Side-chain replacements in a minibinder for a bacterial reductase-domain protein

The target is a bacterial pyrroline-5-carboxylate reductase catalytic N-terminal domain-containing protein: MKKIGVLGSGVVGRTLAEGFVKRGYEVMLGTGHPNKLSDWQSGANGKVGSFEKAANFGDLIVFAIKGTAALEIAQLVKVGISEKTVLDVTNPISDKSPKDGTRTFFTSEDESLMEKLQELIPEAHFVKAFNYFDSKAMVNSSKSKAQTMNICGNEESAKIEAKEVLSQFGFKTKDMGKADAAREIELLAISI

The starting binder is an 89-residue, three-helix design: SAEEVREEVEELIEEIEELQEEILKILLKIDNNFLFMAFVGVGSDVENLEGMFNNTDEDDEESYENLLAQLQKAYELLQEIYEEAKKEQ

Computed backbone of the complex, before any changes:
Amino acid sequence: MKKIGVLGSGVVGRTLAEGFVKRGYEVMLGTGHPNKLSDWQSGANGKVGSFEKAANFGDLIVFAIKGTAALEIAQLVKVGISEKTVLDVTNPISDKSPKDGTRTFFTSEDESLMEKLQELIPEAHFVKAFNYFDSKAMVNSSKSKAQTMNICGNEESAKIEAKEVLSQFGFKTKDMGKADAAREIELLAISI
Amino acid sequence: SAEEVREEVEELIEEIEELQEEILKILLKIDNNFLFMAFVGVGSDVENLEGMFNNTDEDDEESYENLLAQLQKAYELLQEIYEEAKKEQ
């Protein structure tokens, strides 16, 4: 049974972790405050630990860290994620006050958060996945209508693993290419 | 006033968190991957809005008004998810 390390204990990380547990994976949820979540257990397969412990635990990593903390946490877990497939769920959404009702990126238009992560940790096999959802369209769609998720990454074997995972969650995938395709994929997340 | 709108945002965030807990309980019992992922997507939006709220100056009424409007939209979508999930119970 494949072990999953889900890094990030917000609602996104916890929900994805529950999704993996339901599908029979062993899961460790990684957080900066593991003692505050020590009673989180999702059946026999759910555990909680530090970011480092969850990264070491997983054969596959789900990087569900808030974008503004992504580079810091990636550096913290560098050893534990080396040579592993890391599903990059992050978006470069700024914490900047929404002055005119718009959201902004903290990245410039000629870069992406995924490219920064990949450059910081060359040994990890990042795949952009799970980062954008047209939630309104999904609520209105029939169960028979497949949803397509854009993915990208530099390692073909990692994209194959991502495709397998995404299919279990009900997605078809479109492979957009290498890490630089993340610039286009991340732009979809600003459209709330 | 900025304080009044800020308090409205805080109250709405609490209501959203309570609703999210109820929705997840139902989603884990049913078999609807699309509704599950719609819930994840709204959750991501809420997390971003909470970050912006925590970084907003206490006297910035305009930003609080914008946050309130966006959080209300997220809450409405969560209510739709909740109603659809209950139909499948």
């Amino acid at each position: 049974m494949k072990k999953i390390g889900v890094l990030g204990s917000g609602v996104v990380g916890r929900t994805l972790a529950e999704g993996f547990v339901k599908r029979g994976y062993e899961v460790m949820l990684g957080t900066g405050h593991p003692n505050k979540l020590s009673d989180w257990q999702s059946g026999a397969n759910g555990k909680v630990g530090s970011f480092e412990k969850a990264a070491n635990f997983g054969d596959l990593i789900v990087f569900a860290i808030k974008g503004t903390a992504a580079l810091e946490i990636a550096q913290l877990v560098k050893v534990g994620i080396s040579e592993k497939t890391v599903l990059d769920v992050t978006n470069p959404i700024s914490d900047k006050s929404p002055k005119d009702g718009t959201r902004t990126f903290f990245t410039s238009e000629d870069e992406s958060l995924m490219e920064k992560l990949q450059e910081l940790i060359p040994e990890a096999h990042f795949v952009k996945a799970f980062n954008y959802f047209d939630s309104k369209a999904m609520v209105n769609s029939s169960k028979s209508k497949a949803q397509t998720m854009n993915i990208c990454g530099n390692e073909e074997s990692a994209k194959i693993e991502a495709k397998e995972v995404l299919s279990q969650f009900g997605f078809k995938t479109k492979d957009m290419g290498k890490a630089d395709a993340a610039r286009e994929i991340e732009l979809l997340a600003i459209s709330i | 006033s900025a304080e009044e709108v800020r308090e409205e945002v805080e109250e709405l965030i609490e209501e959203i968190e309570e609703l999210q807990e109820e929705i997840l309980k139902i989603l884990l019992k049913i078999d609807n991957n699309f509704l599950f992922m719609a819930f994840v997507g709204v959750g991501s939006d809420v997390e971003n809005l909470e970050g912006m709220f925590n970084n907003t100056d206490e006297d910035d009424e305009e930003s609080y008004e914008n946050l309130l409007a966006q959080l209300q939209k997220a809450y409405e979508l969560l209510q739709e998810i909740y109603e659809e999930a209950k139909k499948e119970q």

The target site includes a helical stretch from V11 to R23, a loop from I93 to R103, a hydrophobic patch of F130, F133, F169 and F171, and the segment from S135 to Q147. The binder's second helix supplies most contacts. All structures and effects on binding here are computed, not measured.

Each mutant is compared with the parent sequence, meaning the best design so far. Replaced residues belong to the binder, and the partners they touch belong to the target.

1. In helix 2, F34 lies against target residues including S142 and Q147, V42 makes a backbone hydrogen bond with S135, and M52 touches D95, P98 and R103. What does F34Y/V42Y/M52D do? Result: It is predicted to be harmful. Y34 gains hydrogen bonds to the backbone of K145 and A146, but Y42 loses the S135 bond. D52 pairs with R103 while binder D45 stops doing so, so the added charge may only displace an existing salt bridge.

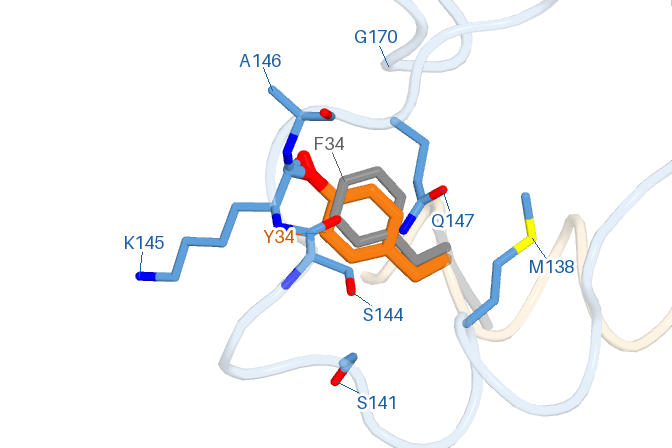
F34Y near target K145, A146 and Q147, with the old side chain gray, the new one orange and target residues blue. Each close-up shows one of several predicted models, with close polar atoms joined by dashes; the text counts only contacts that most of the models share.

2. Also in helix 2, G43 grazes target V11 and V12, N48 rests on I93, and G51 skims K66 and D95. How does G43Y/N48W/G51D fare? Result: The prediction is that it is very harmful. Y43 touches V11, W48 spreads across I93, S97 and R103, and D51 finds no lasting partner. Binder F39 and E47 lose contacts around target G10 to V12, suggesting that the added bulk unseats the helix.

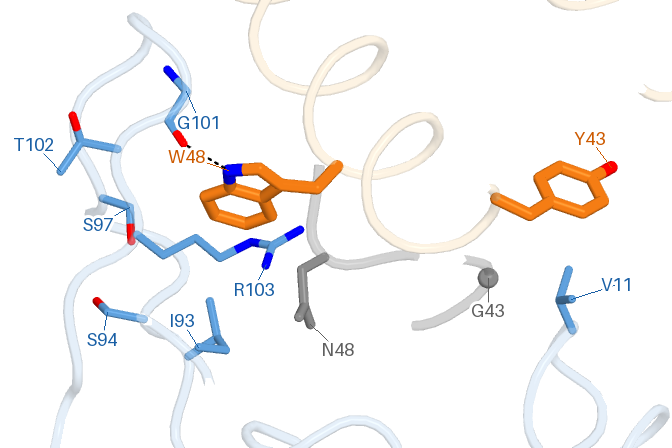
N48W and G43Y beside target V11, I93, S97 and R103.

3. L27 in helix 1 forms a backbone hydrogen bond with target K22. In helix 2, F36 contacts T15, G19 and F169, L49 brushes R103, and M52 lies along the D95 loop. What follows from L27A/F36I/L49Q/M52V? Result: These replacements are predicted to be harmful. A27 and I36 hardly reach the target, Q49 has no stable contact, and V52 touches only D95 and S97. Lost nonpolar contact is a plausible cause.

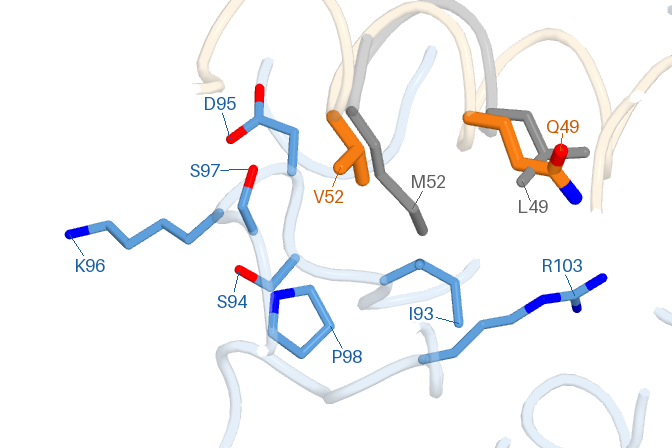
M52V and L49Q near target D95, S97, P98 and R103.

4. S1, at the binder's tip, has no partner, while in helix 2 S44 grazes target V12 and N48 sits on I93. What is the effect of S1G/S44M/N48D? Result: The mutant is predicted to be helpful and becomes the parent sequence, with all three replacements kept. M44 reaches V12, N131 and F133, and D48 keeps I93 while adding a salt bridge to R103. G1 touches nothing, so the flexible hydrophobic chain and the new charge probably account for the gain, in unknown shares.

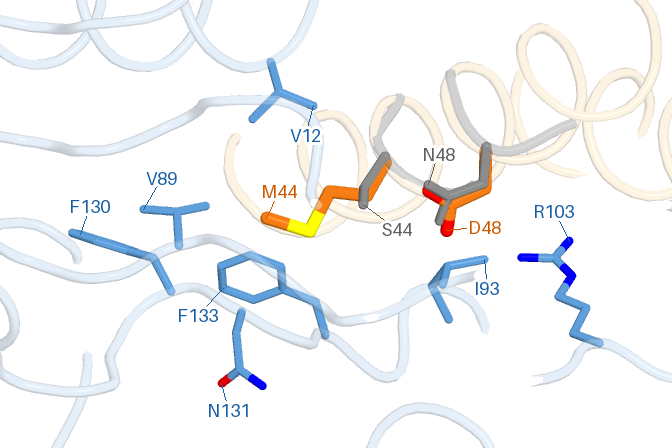
S44M and N48D with target V12, I93, R103, N131 and F133.

5. D45 in helix 2 forms a salt bridge with target R103, whereas loop residue N32 and helix 3 residue E88 have no steady partners. Does N32D/D45L/E88Q matter? Result: It is predicted to be harmless, with no real gain, so the parent sequence stays. L45 leans on R103 without pairing charges. Binder D48 may be enough to satisfy that arginine.

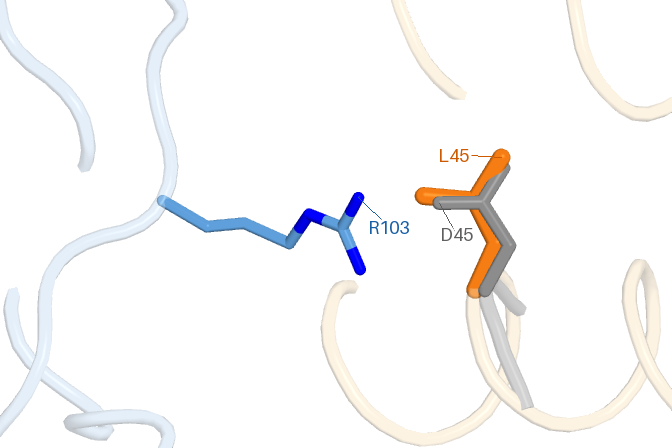
D45L beside target R103.

6. Along helix 2, V42 bonds to target S135, G43 skims V11 and V12, and D45 pairs with R103. E47 touches G10 and hydrogen-bonds to the backbone of V11 and V12. What about V42L/G43A/D45E/E47R? Result: The set is predicted to be harmless and is not retained. L42 keeps the S135 bond, A43 meets V11, and E45 scarcely reaches R103. R47 lies against V12 and K66 and bonds to the A64 backbone, perhaps compensating for the glutamate's lost bonds.

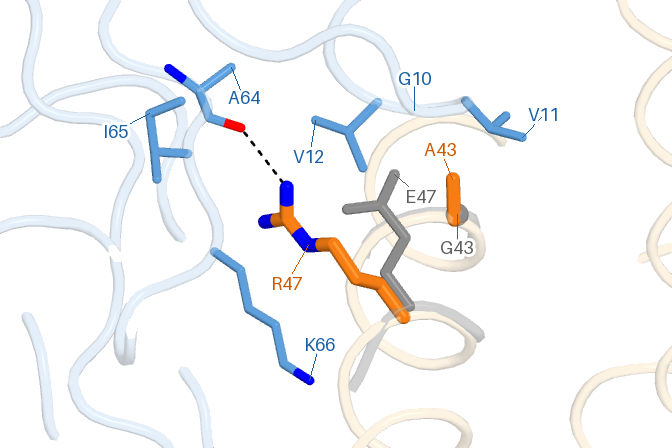
E47R and G43A near target V11, V12, A64 and K66.

7. In helix 1, L24 brushes target T15 and E18, and K29 is free. In helix 2, D48 engages I93 and R103, and N55 touches D95. How does L24H/K29E/D48W/N55Q compare? Result: A harmful effect is predicted. H24 bonds to E18, Q55 stays on D95, and W48 contacts N91, I93 and A189. The ring probably cannot make up for the lost R103 salt bridge.

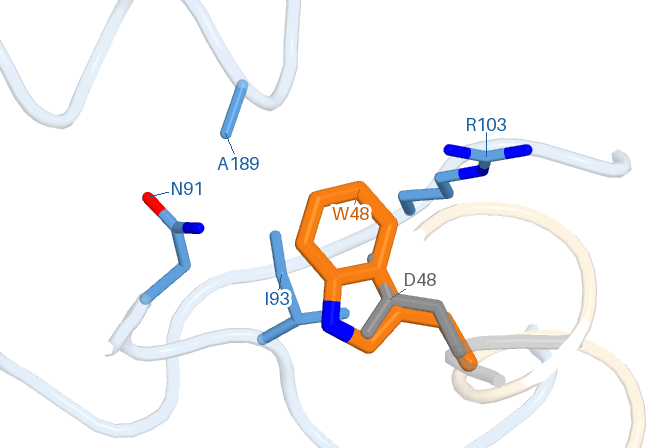
D48W among target N91, I93, R103 and A189.

8. In helix 2, F39 rests on target T15 and E47 holds the backbone of V11 and V12. L77 in helix 3 contacts S135 and K136. What happens with F39Y/E47H/L77F? Result: The combination is predicted to be strongly harmful. Y39 adds contact with V11 and F77 with V139, but H47 merely grazes K66. Unlike arginine, histidine finds no substitute hydrogen bond, which may explain much of the loss.

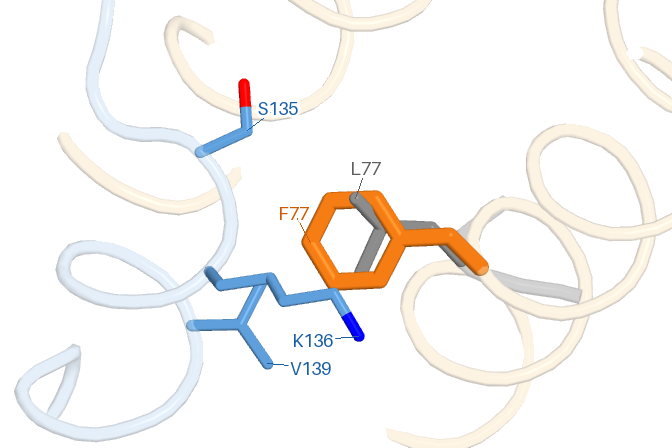
L77F beside target S135, K136 and V139.

9. Loop residue N32 has no partner, M44 contacts target V12, N131 and F133, and D48 pairs with R103. What does N32L/M44T/D48N do? Result: It is predicted to be harmful. L32 stays free, the short T44 makes only glancing contacts, and N48 keeps I93 without the salt bridge. This supports the joint value of M44 and D48 without separating them.

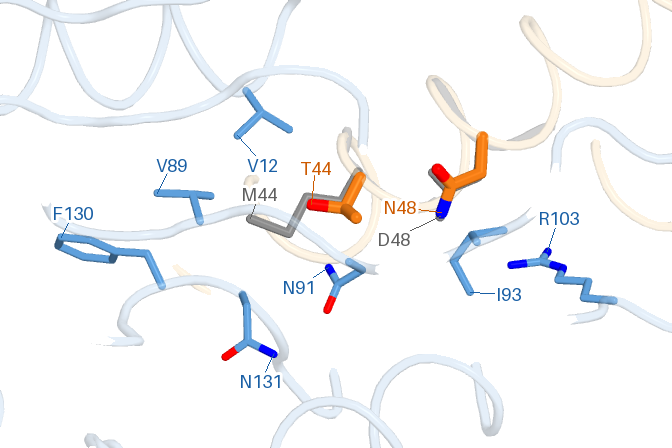
M44T and D48N near target V12, I93, R103 and N131.

10. G43 skims target V11 and V12, M52 touches D95, S97 and R103, N55 rests on D95, and L77 meets S135 and K136. How does G43A/M52A/N55S/L77Y turn out? Result: These replacements are predicted to be harmless, and the parent sequence stands. A43 touches V11 and S55 keeps D95, while A52 and Y77 make only faint contact. The long side chains at 52 and 77 seem dispensable, unless A43 offsets their loss.

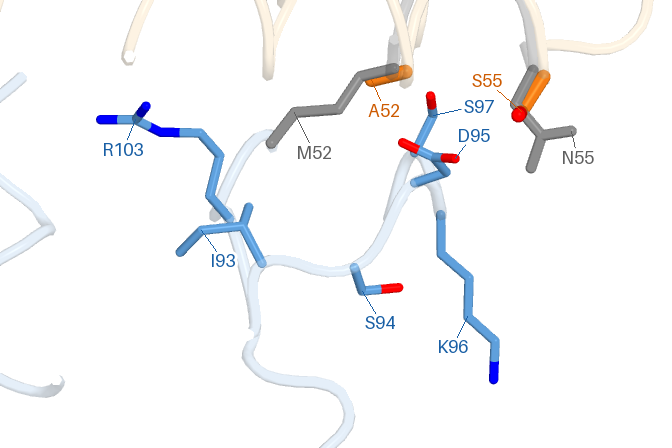
M52A and N55S along target D95, K96, S97 and R103.

11. In helix 2, F34 lies along target S142 to Q147, and M37 contacts F130, F133, F169 and F171. In helix 3, N66 bonds to the K99 backbone, and Q70 to G101 and R103. What comes of F34N/M37F/N66G/Q70R? Result: The set is predicted to be helpful, and all four replacements enter the parent sequence. N34 hydrogen-bonds to Q147 and the backbone of S142 and K145, and F37 meets the same four phenylalanines. G66 largely lets go, while R70 bonds to the D100 backbone. An amide plausibly suits the polar segment and a ring the aromatic patch, though neither is tested alone.

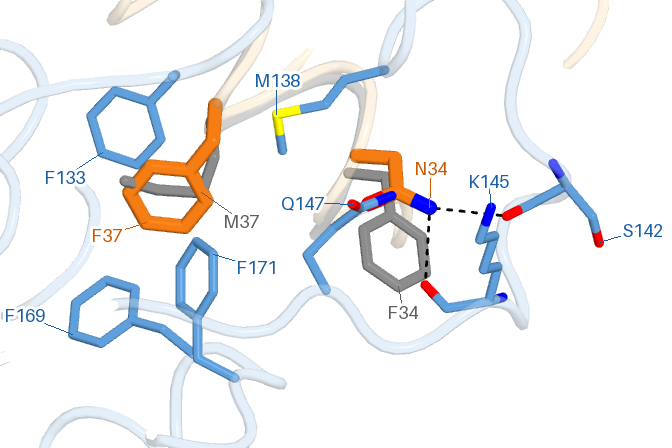
F34N and M37F with target F133, S142, K145, Q147, F169 and F171.

12. E21 in helix 1 pairs with target R14. F39 touches V11 and T15, G43 grazes V11 and V12, and E47 bonds to the backbone of those valines. What is expected of E21K/F39W/G43R/E47D? Result: The mutant is predicted to be harmful. W39 keeps both contacts and R43 lies on the valines, but K21 loses the salt bridge and D47 hardly reaches V12. Aspartate preserves the charge yet appears too short for the backbone bonds.

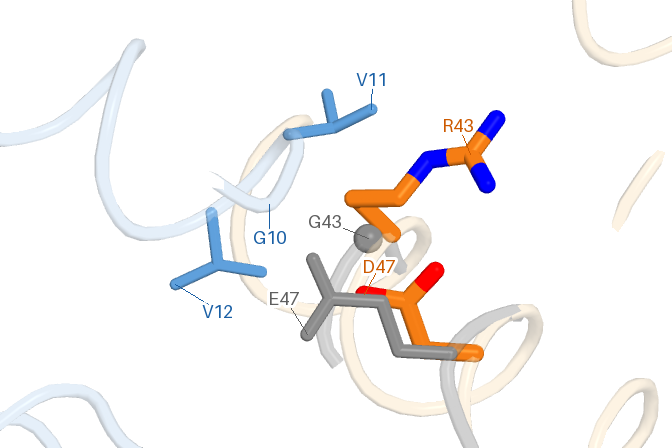
E47D and G43R near target G10, V11 and V12.

13. N34 hydrogen-bonds to target S142, K145 and Q147, D45 pairs with R103, and N55 and R70 bond to the backbone of D95 and D100, respectively. Does N34Q/D45V/N55S/R70E change things? Result: It is predicted to be harmless and is not carried forward. Q34 preserves the K145 and Q147 bonds, so either amide seems to serve. V45, S55 and E70 give up polar links that are apparently not essential.

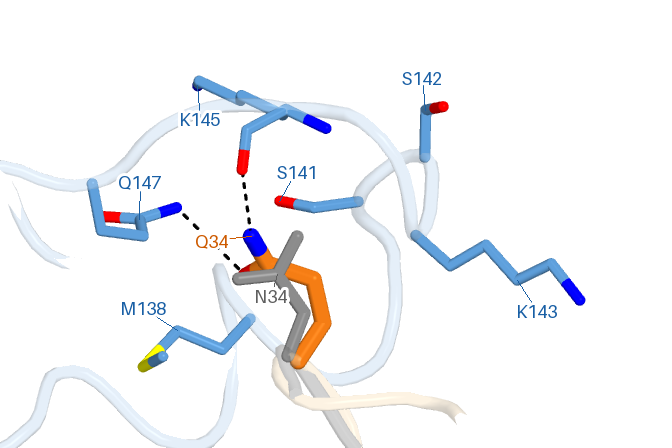
N34Q among target M138, S141, K143, K145 and Q147.

14. V9 in helix 1 and E61 in helix 3 lack steady partners, while D45 pairs with target R103. How does V9A/D45V/E61K fare? Result: The prediction is again harmless, leaving the parent sequence in place. A9 and K61 remain free, and V45 touches I192. With the other two replacements off the interface, this is good evidence that position 45 needs no charge here.

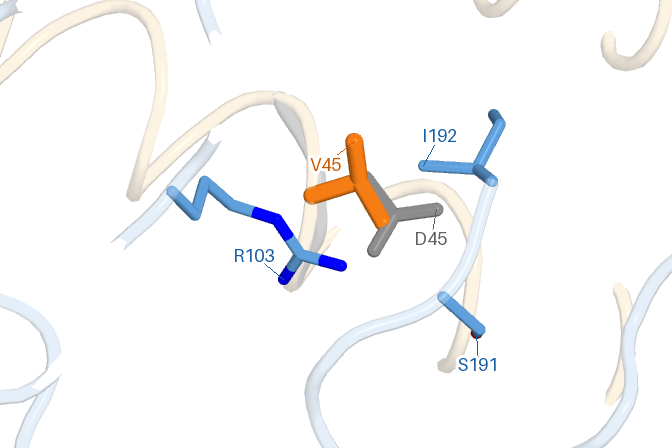
D45V near target R103, S191 and I192.

15. D45 pairs with target R103, and in helix 3 L77 touches S135 and K136 while E88 now pairs with K143. What does D45V/L77I/E88N do? Result: The trio is predicted to be harmless and is not adopted. V45 contacts R103 and I192, I77 only brushes S135, and N88 loses its partner. These helix 3 contacts probably contribute little.

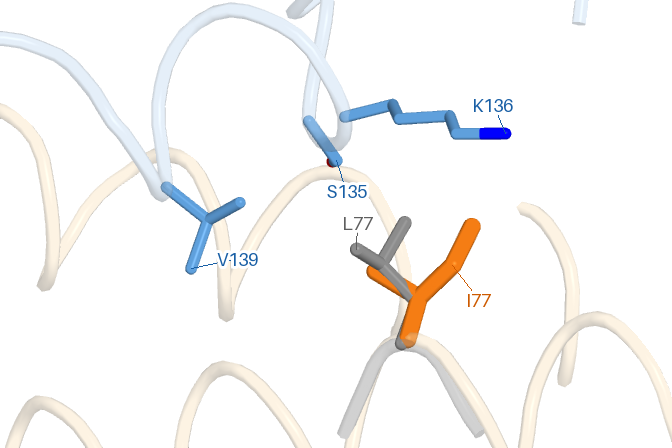
L77I beside target S135, K136 and V139.

16. Loop residue N32 touches target K143, and N34 bonds to S142, K145 and Q147. A38 sits against S135, M138 and V139, with a backbone bond to S135, and M44 contacts V12, N131 and F133. What follows from N32E/N34V/A38V/M44Y? Result: It is predicted to be very harmful. Y44 reaches V89 and bonds to the F130 backbone, but E32 slips from K143, and V34 and V38 lose their predecessors' hydrogen bonds. Those lost bonds, perhaps with crowding at 38 and 44, are the likely cause.

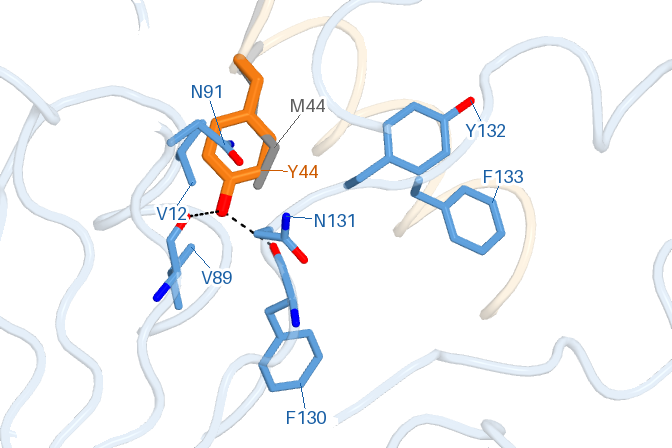
M44Y among target V12, V89, F130, N131 and F133.

The best design is mutant 11, which carries S1G/F34N/M37F/S44M/N48D/N66G/Q70R and is predicted to be a large improvement on the start, with a confidently modelled interface: GAEEVREEVEELIEEIEELQEEILKILLKIDNNNLFFAFVGVGMDVEDLEGMFNNTDEDDEESYEGLLARLQKAYELLQEIYEEAKKEQ

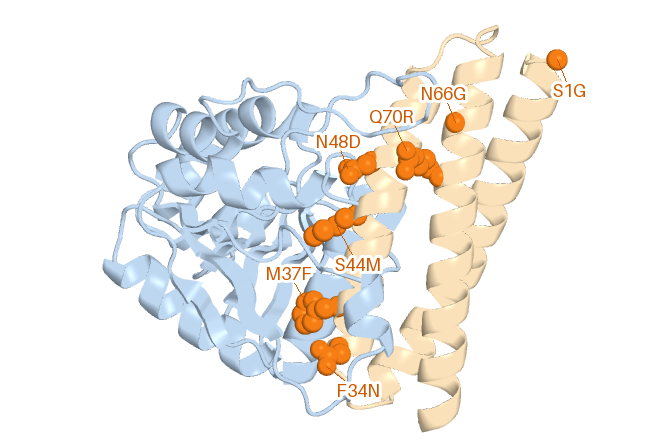
The final complex, with the target pale blue, the binder pale orange and side chains that differ from the start as orange spheres.

The predictions favor an interface carried by binder helix 2, although every inference rests on grouped replacements. They favor an amide at 34 for target K145 and Q147, phenylalanine at 37 for the aromatic patch, methionine at 44 between V12 and F133, and aspartate at 48 for R103. Position 47 appears to need a long side chain that can hydrogen-bond to target backbone, as glutamate and arginine do. Binder positions 38 and 43 seem best kept small, while 45, 55, 70 and 77 tolerate some variety. The predictions argue against tryptophan at 48, larger rings at 39, histidine or aspartate at 47, and valine at 34, and against adding bulk at the expense of hydrogen bonds to the target.